Target sequence, a STAS domain-containing protein from Lactobacillales: MLLSIFVFIAKVSKLKFNKANETIYISGQLFFASANSLIEYFEKQDPQENIMIDLSHVHIWDESGIDALFATLNILDTKYHSYKIVGLQTTNMKLKAKIDSINSL

Starting sequence, a 94-residue minibinder: NLDAARKAEIVLGLMLFGQSLVDRAADSDDDDLLERALSIQIDLTDVALDIVDSIDDDGLDEEKRVAKRFLRSVRRVVEDDRDYVRELKRERAQ

Binder helices 1 and 3 initially covered a site comprising target His59 and Trp61 to Glu63, a hydrophobic patch including Phe6, Phe31 and Phe32, and the region from Gln89 to Met93. All structures and effects on binding were computed, with outcomes resting on an interface score rather than an experiment. Substitutions were made in the binder, and each variant was compared with the parent sequence, the best design up to that round.

## Round 1

The p.Val74Thr/p.Arg76Lys/p.Val77Gly variant was far inferior by the score. On binder helix 3, Val74 had touched target Trp61, Arg76 had formed a salt bridge with target Glu63, and Val77 had rested against target Asp62, Glu63 and Ile66. The variant could not be placed reliably. Lost nonpolar surface and a helix-weakening glycine were plausible, inseparable causes.

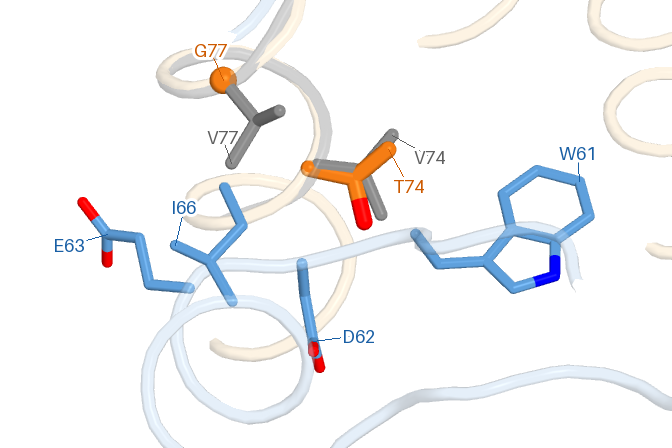
Binder p.Val74Thr/p.Val77Gly overlaid on the parent pose, with old side chains gray, new ones orange, and target Trp61, Asp62, Glu63 and Ile66 blue. In every panel, a dashed line is a polar contact in that particular model; the discussion ignores those that don't recur across predictions.

## Round 2

The calculation strongly disfavored p.Glu9Asp/p.Val74Met/p.Arg76Met, and the binding mode became uncertain. Methionine removed the charge that had paired with target Glu63 and lengthened the side chain beside target Trp61. Binder Glu9, on helix 1, had lacked a steady partner, although its replacement could also have contributed.

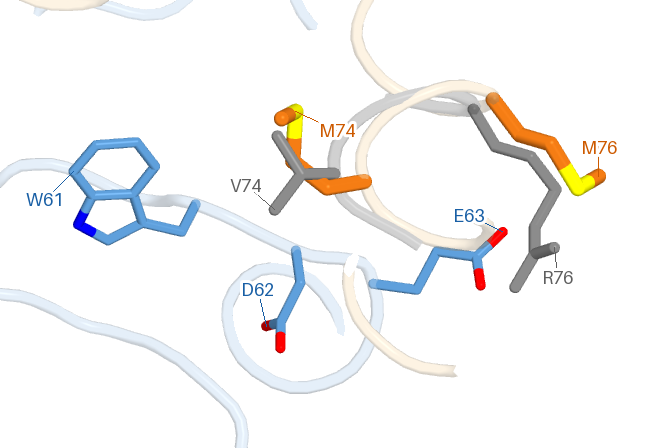
Binder p.Val74Met/p.Arg76Met overlaid on the parent pose, beside target Trp61, Asp62 and Glu63.

## Round 3

Predicted binding was greatly reduced by p.Phe70Tyr. The original ring, on helix 3, had nestled among target Phe31, Phe32, Trp61 and Asp62. No dependable complex emerged with tyrosine, suggesting that this largely aromatic pocket accommodated the added hydroxyl poorly.

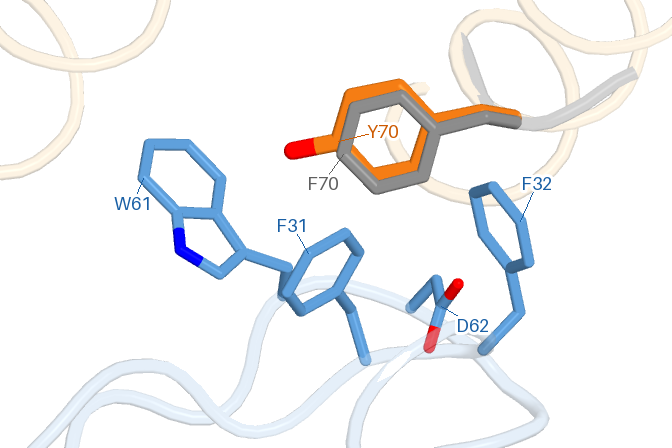
Binder p.Phe70Tyr overlaid on the parent pose, among target Phe31, Phe32, Trp61 and Asp62.

## Round 4

With p.Asp81His, the modelled interface deteriorated sharply. The helix 3 aspartate had hydrogen-bonded to target Thr91. A bulkier, mostly neutral ring may have disrupted that arrangement, but its contacts could not be assigned.

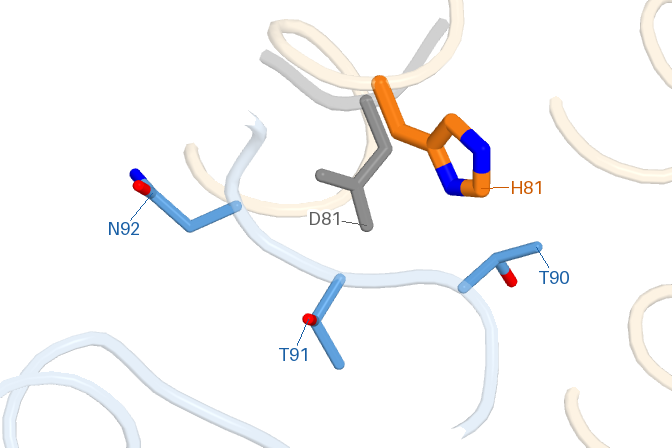
Binder p.Asp81His near target Thr90, Thr91 and Asn92.

## Round 5

The p.Met15Ala substitution was heavily disfavored and left the binder's placement unresolved. Met15 had reached from helix 1 to target Trp61, whose broad indole ring was probably beyond alanine's reach.

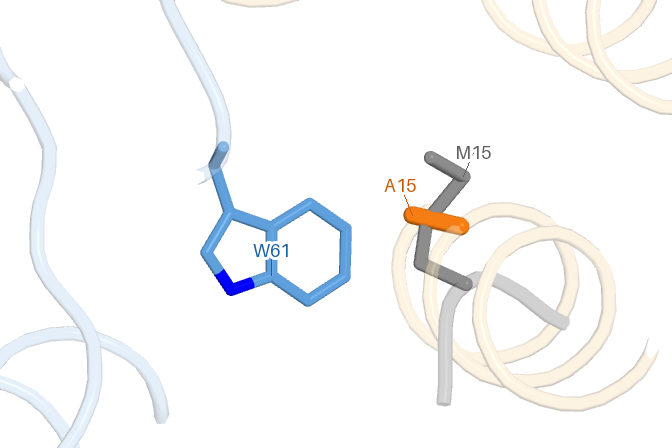
Binder p.Met15Ala beside target Trp61.

## Round 6

By the score, p.Val66Asn was markedly inferior. The valine, on helix 3, had lain against target Phe6 and Phe32. Burying a polar amide between these rings would likely be costly, although the model was too uncertain to show this.

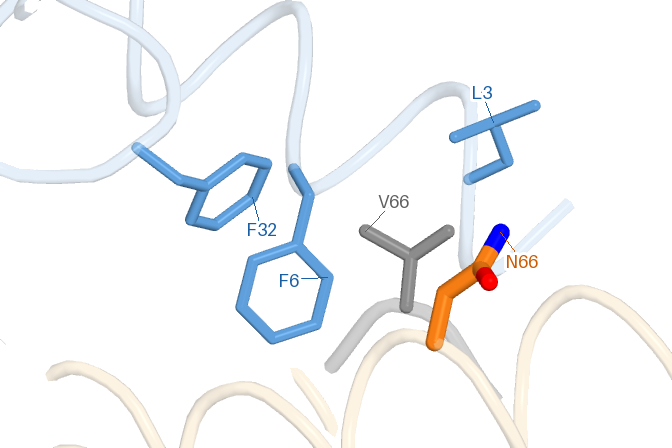
Binder p.Val66Asn with target Leu3, Phe6 and Phe32.

## Round 7

The combination p.Glu9Ala/p.Met15Gln/p.Gln41Arg greatly reduced predicted binding and gave no reliable geometry. Target Trp61 had been contacted by binder Met15 and only grazed by Gln41 of helix 2, while binder Glu9 had no persistent contact. Loss of hydrophobic packing at position 15 would agree with round 5, but was not isolated here.

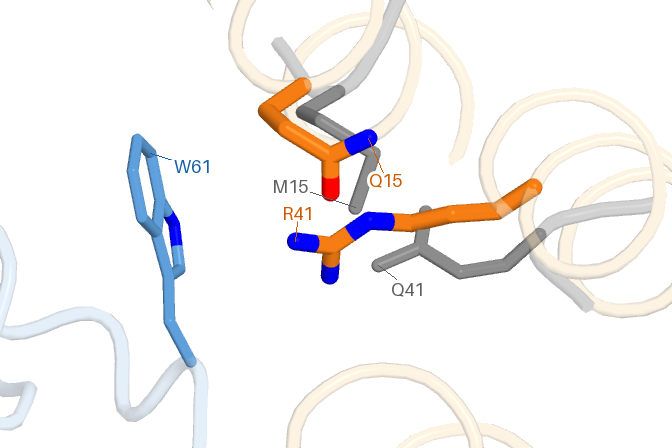
Binder p.Met15Gln/p.Gln41Arg around target Trp61.

## Round 8

The modelled interface deteriorated severely with p.Phe70Trp, and no trustworthy orientation was found. Tryptophan preserved aromatic character but may have been too large for the space bounded by target Phe31, Phe32, Trp61 and Asp62.

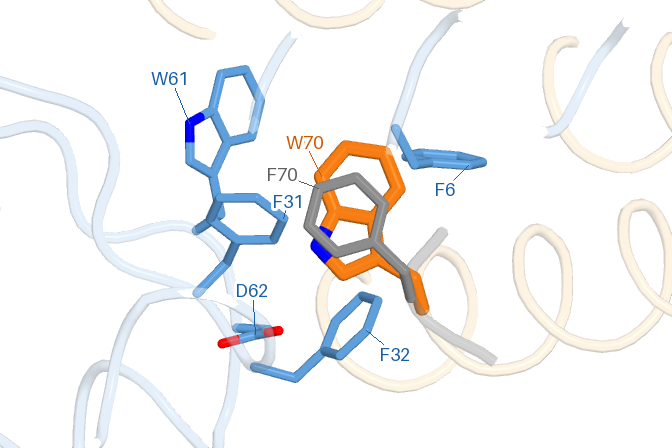
Binder p.Phe70Trp among target Phe6, Phe31, Phe32, Trp61 and Asp62.

## Round 9

The p.Phe70Met variant was far inferior by the score, and its contacts were indeterminate. Methionine offered the target's aromatic pocket a flexible hydrophobic chain in place of a flat ring. Together with rounds 3 and 8, this implied a preference for phenylalanine's particular size and shape.

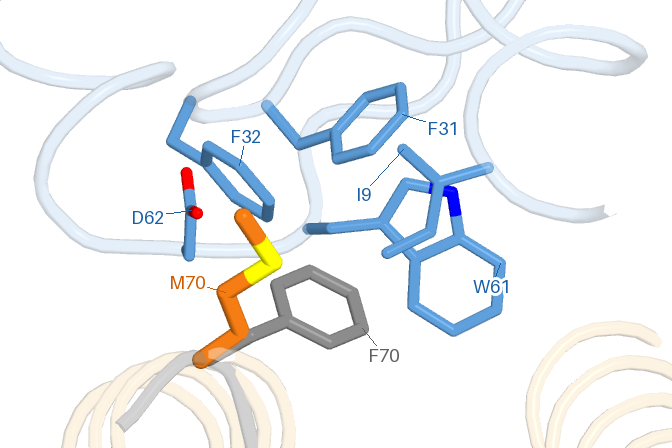
Binder p.Phe70Met overlaid on the parent pose, with target Ile9, Phe31, Phe32, Trp61 and Asp62.

## Round 10

Predicted binding was greatly improved by p.Gln19Arg, which entered the parent sequence. The helix 1 glutamine had lain against target His59 and Trp61, hydrogen-bonding to His59. Arginine kept both packing partners but bonded instead to the backbone of target Ile60. Its longer reach and donor-rich guanidinium group plausibly suited this loop.

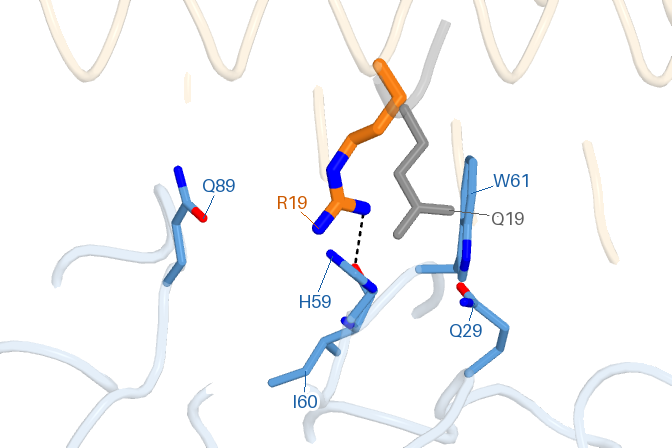
Binder p.Gln19Arg with target Gln29, His59, Ile60, Trp61 and Gln89.

## Round 11

The calculation strongly disfavored p.Leu12Val/p.Glu63Asp/p.Val74Asn. Binder position 12, on helix 1 and previously without a steady partner, gained target Ile5 and Ile9. Binder position 63, on helix 3, moved from target Ser4 to Leu3. Asn74 retained target Trp61 and hydrogen-bonded to its backbone, but lost valine's contact with target Asp62. That bond may not have repaid the burial of an amide, though no substitution was tested alone.

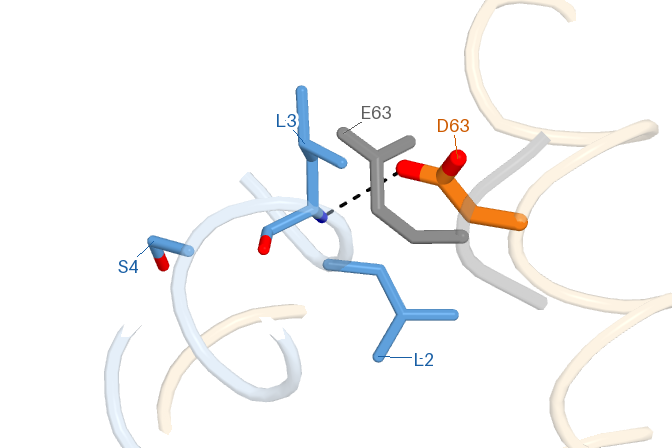
Binder p.Glu63Asp near target Leu2, Leu3 and Ser4.

## Round 12

With p.Asn1Gln/p.Met15Val/p.Glu63His, predicted binding was much reduced. Binder Asn1 had brushed target Leu2, while binder Met15 and Glu63 had contacted target Trp61 and Ser4, respectively. No credible arrangement remained. Short, branched valine may have covered Trp61 poorly, among other possible causes.

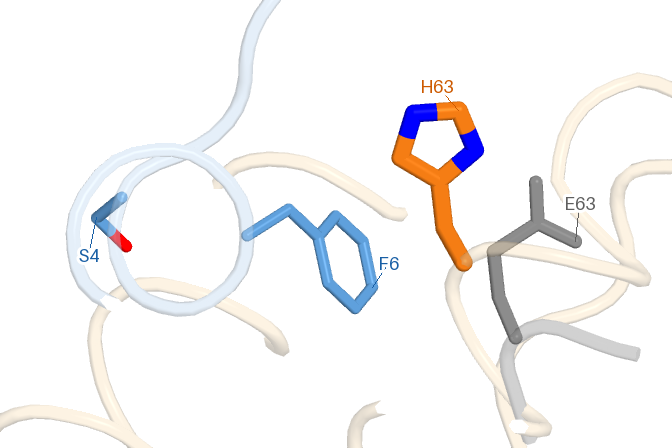
Binder p.Glu63His near target Ser4 and Phe6.

## Round 13

The p.Asn1Val/p.Phe70Asn/p.Ser73Asn variant was markedly inferior by the score and could not be positioned with certainty. Besides altering a marginal terminal contact, it removed the ring from the aromatic pocket, which now included target Phe6. It also replaced binder Ser73, which had hydrogen-bonded to the backbone and side chain of target Glu63. Either helix 3 change could have been damaging.

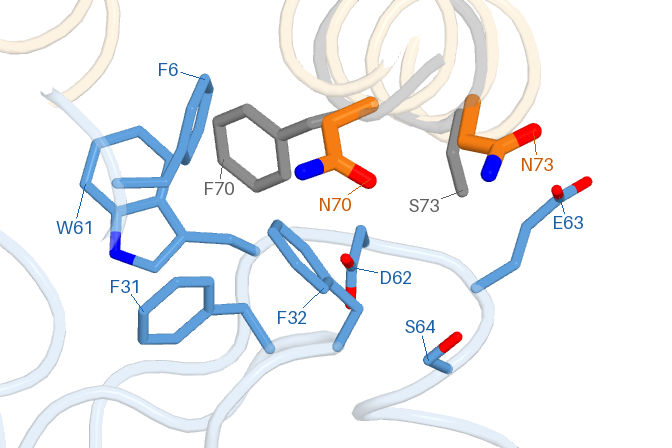
Binder p.Phe70Asn/p.Ser73Asn overlaid on the parent pose, with target Phe6, Phe31, Phe32 and Trp61 to Ser64.

## Round 14

After p.Arg19Gly, the modelled interface deteriorated sharply and became ill-defined. Glycine had no side chain to cover target His59 and Trp61 or reach the Ile60 backbone, and may also have loosened helix 1.

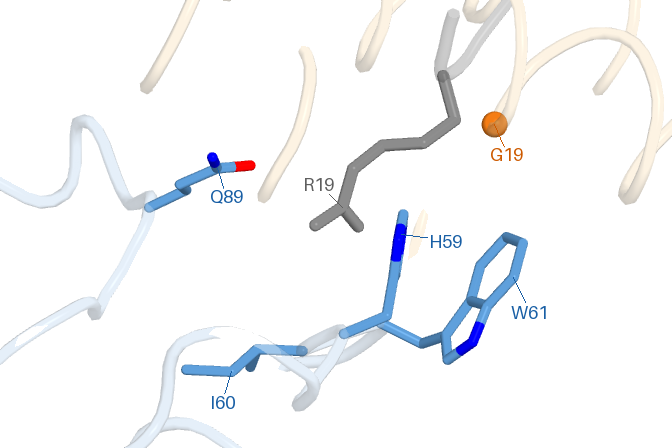
Binder p.Arg19Gly with target His59, Ile60, Trp61 and Gln89.

## Round 15

The p.Asp81Asn substitution greatly reduced predicted binding. Asparagine lost the hydrogen bond to target Thr91 and only skimmed Thr91 and Asn92. A new contact between binder Ala5 and target Met1 did not compensate. Because both this similarly sized amide and histidine fared poorly, the carboxylate itself appeared important.

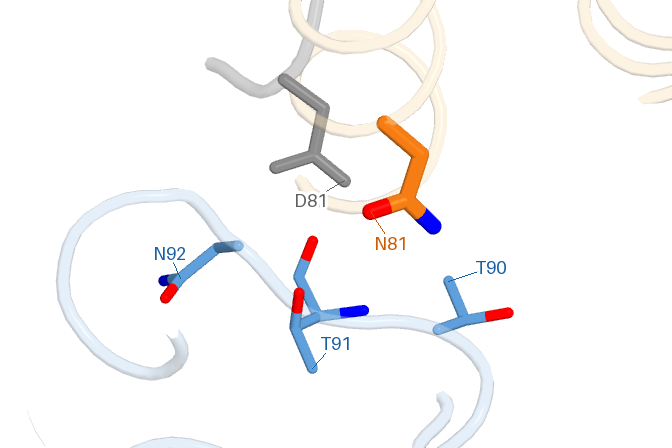
Binder p.Asp81Asn near target Thr90, Thr91 and Asn92.

## Round 16

The calculation favored p.Val22Gln/p.Leu38Lys/p.Glu63Asp, and all three substitutions were carried forward. On helix 1, Gln22 settled against target Thr91, which valine had scarcely reached. On helix 2, Lys38 hydrogen-bonded to the Thr91 backbone, whereas leucine had made no steady contact. Binder Asp63 gave up target Ser4 and only grazed Leu3 and Phe6.

The binder also shifted, bringing its Ala8, Leu12 and Asp23 against target Ser4, Phe8 and Thr91, respectively, while its Asp81 left Thr91. Long polar side chains plausibly suited this loop, but individual contributions were not separable.

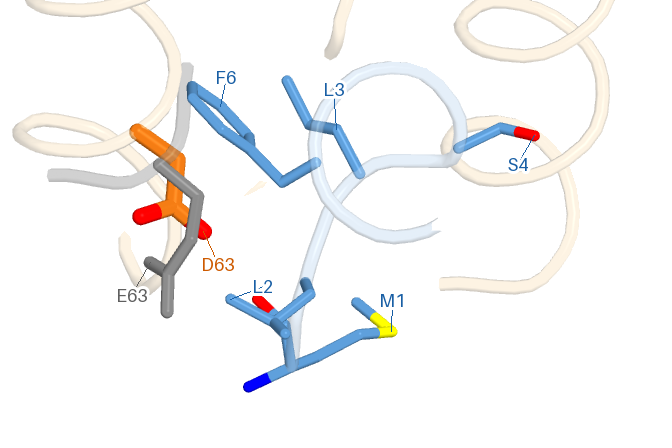
Binder p.Glu63Asp with target Met1 to Ser4 and Phe6.

## Round 17

Predicted binding was essentially unchanged by p.Leu12Val, and the parent sequence was retained. Position 12 exchanged target Phe8 for Ile5, and binder Ala8 lost target Ser4. One hydrophobic contact apparently served about as well as the other.

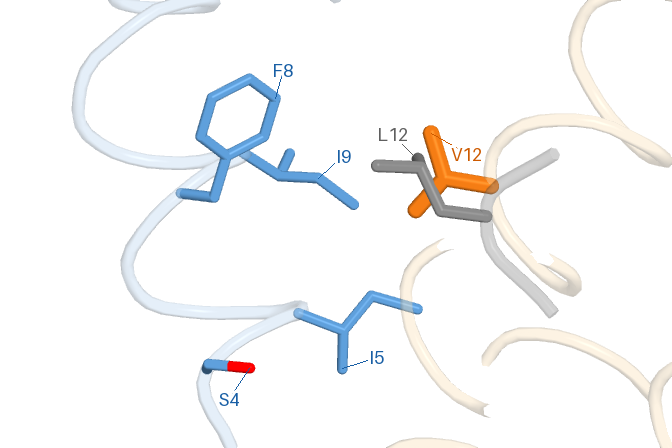
Binder p.Leu12Val with target Ser4, Ile5, Phe8 and Ile9.

## Final design and target preferences

The best design carried p.Gln19Arg/p.Val22Gln/p.Leu38Lys/p.Glu63Asp. It was far superior to the starting design by the score, and its interface was confidently predicted.

Final sequence: NLDAARKAEIVLGLMLFGRSLQDRAADSDDDDLLERAKSIQIDLTDVALDIVDSIDDDGLDEDKRVAKRFLRSVRRVVEDDRDYVRELKRERAQ

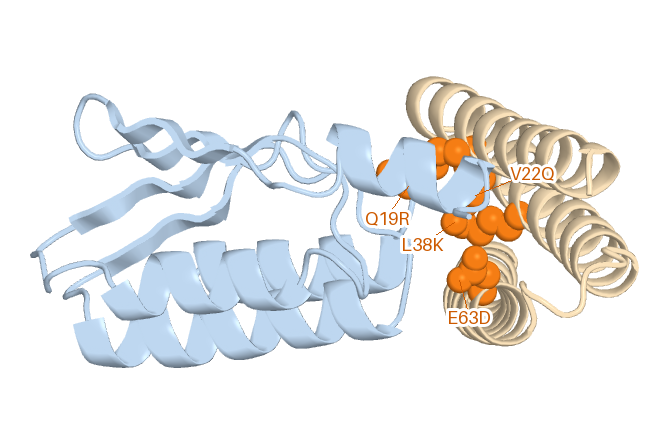
The final complex, with the target pale blue, the binder pale orange and side chains differing from the start as orange spheres.

The predictions favored a closely fitted hydrophobic core, with binder Phe70 in the pocket formed by target Phe31, Phe32 and Trp61, binder Val66 against Phe32, and binder Met15 against Trp61. Binder Leu16, Val74 and Val77 extended this packing, and Ser73 and Arg76 made polar contacts with target Glu63, but none of these five was varied alone.

Around that core, the calculation favored polar side chains able to reach the target backbone. Arginine at binder position 19, against target His59 and Trp61, gave the clearest gain, although its bond to Ile60 was absent from the final model. Binder Gln22 and Lys38, both at target Thr91, were favored as a set with Asp63. Aspartate was preferred at binder position 81 and ultimately bonded to the backbone of target Met93 and Lys94.

The predictions argued against replacing binder Phe70 even conservatively, truncating Met15 or Arg19, placing a polar amide at position 66, or neutralizing Asp81. Position 12 tolerated either leucine or valine.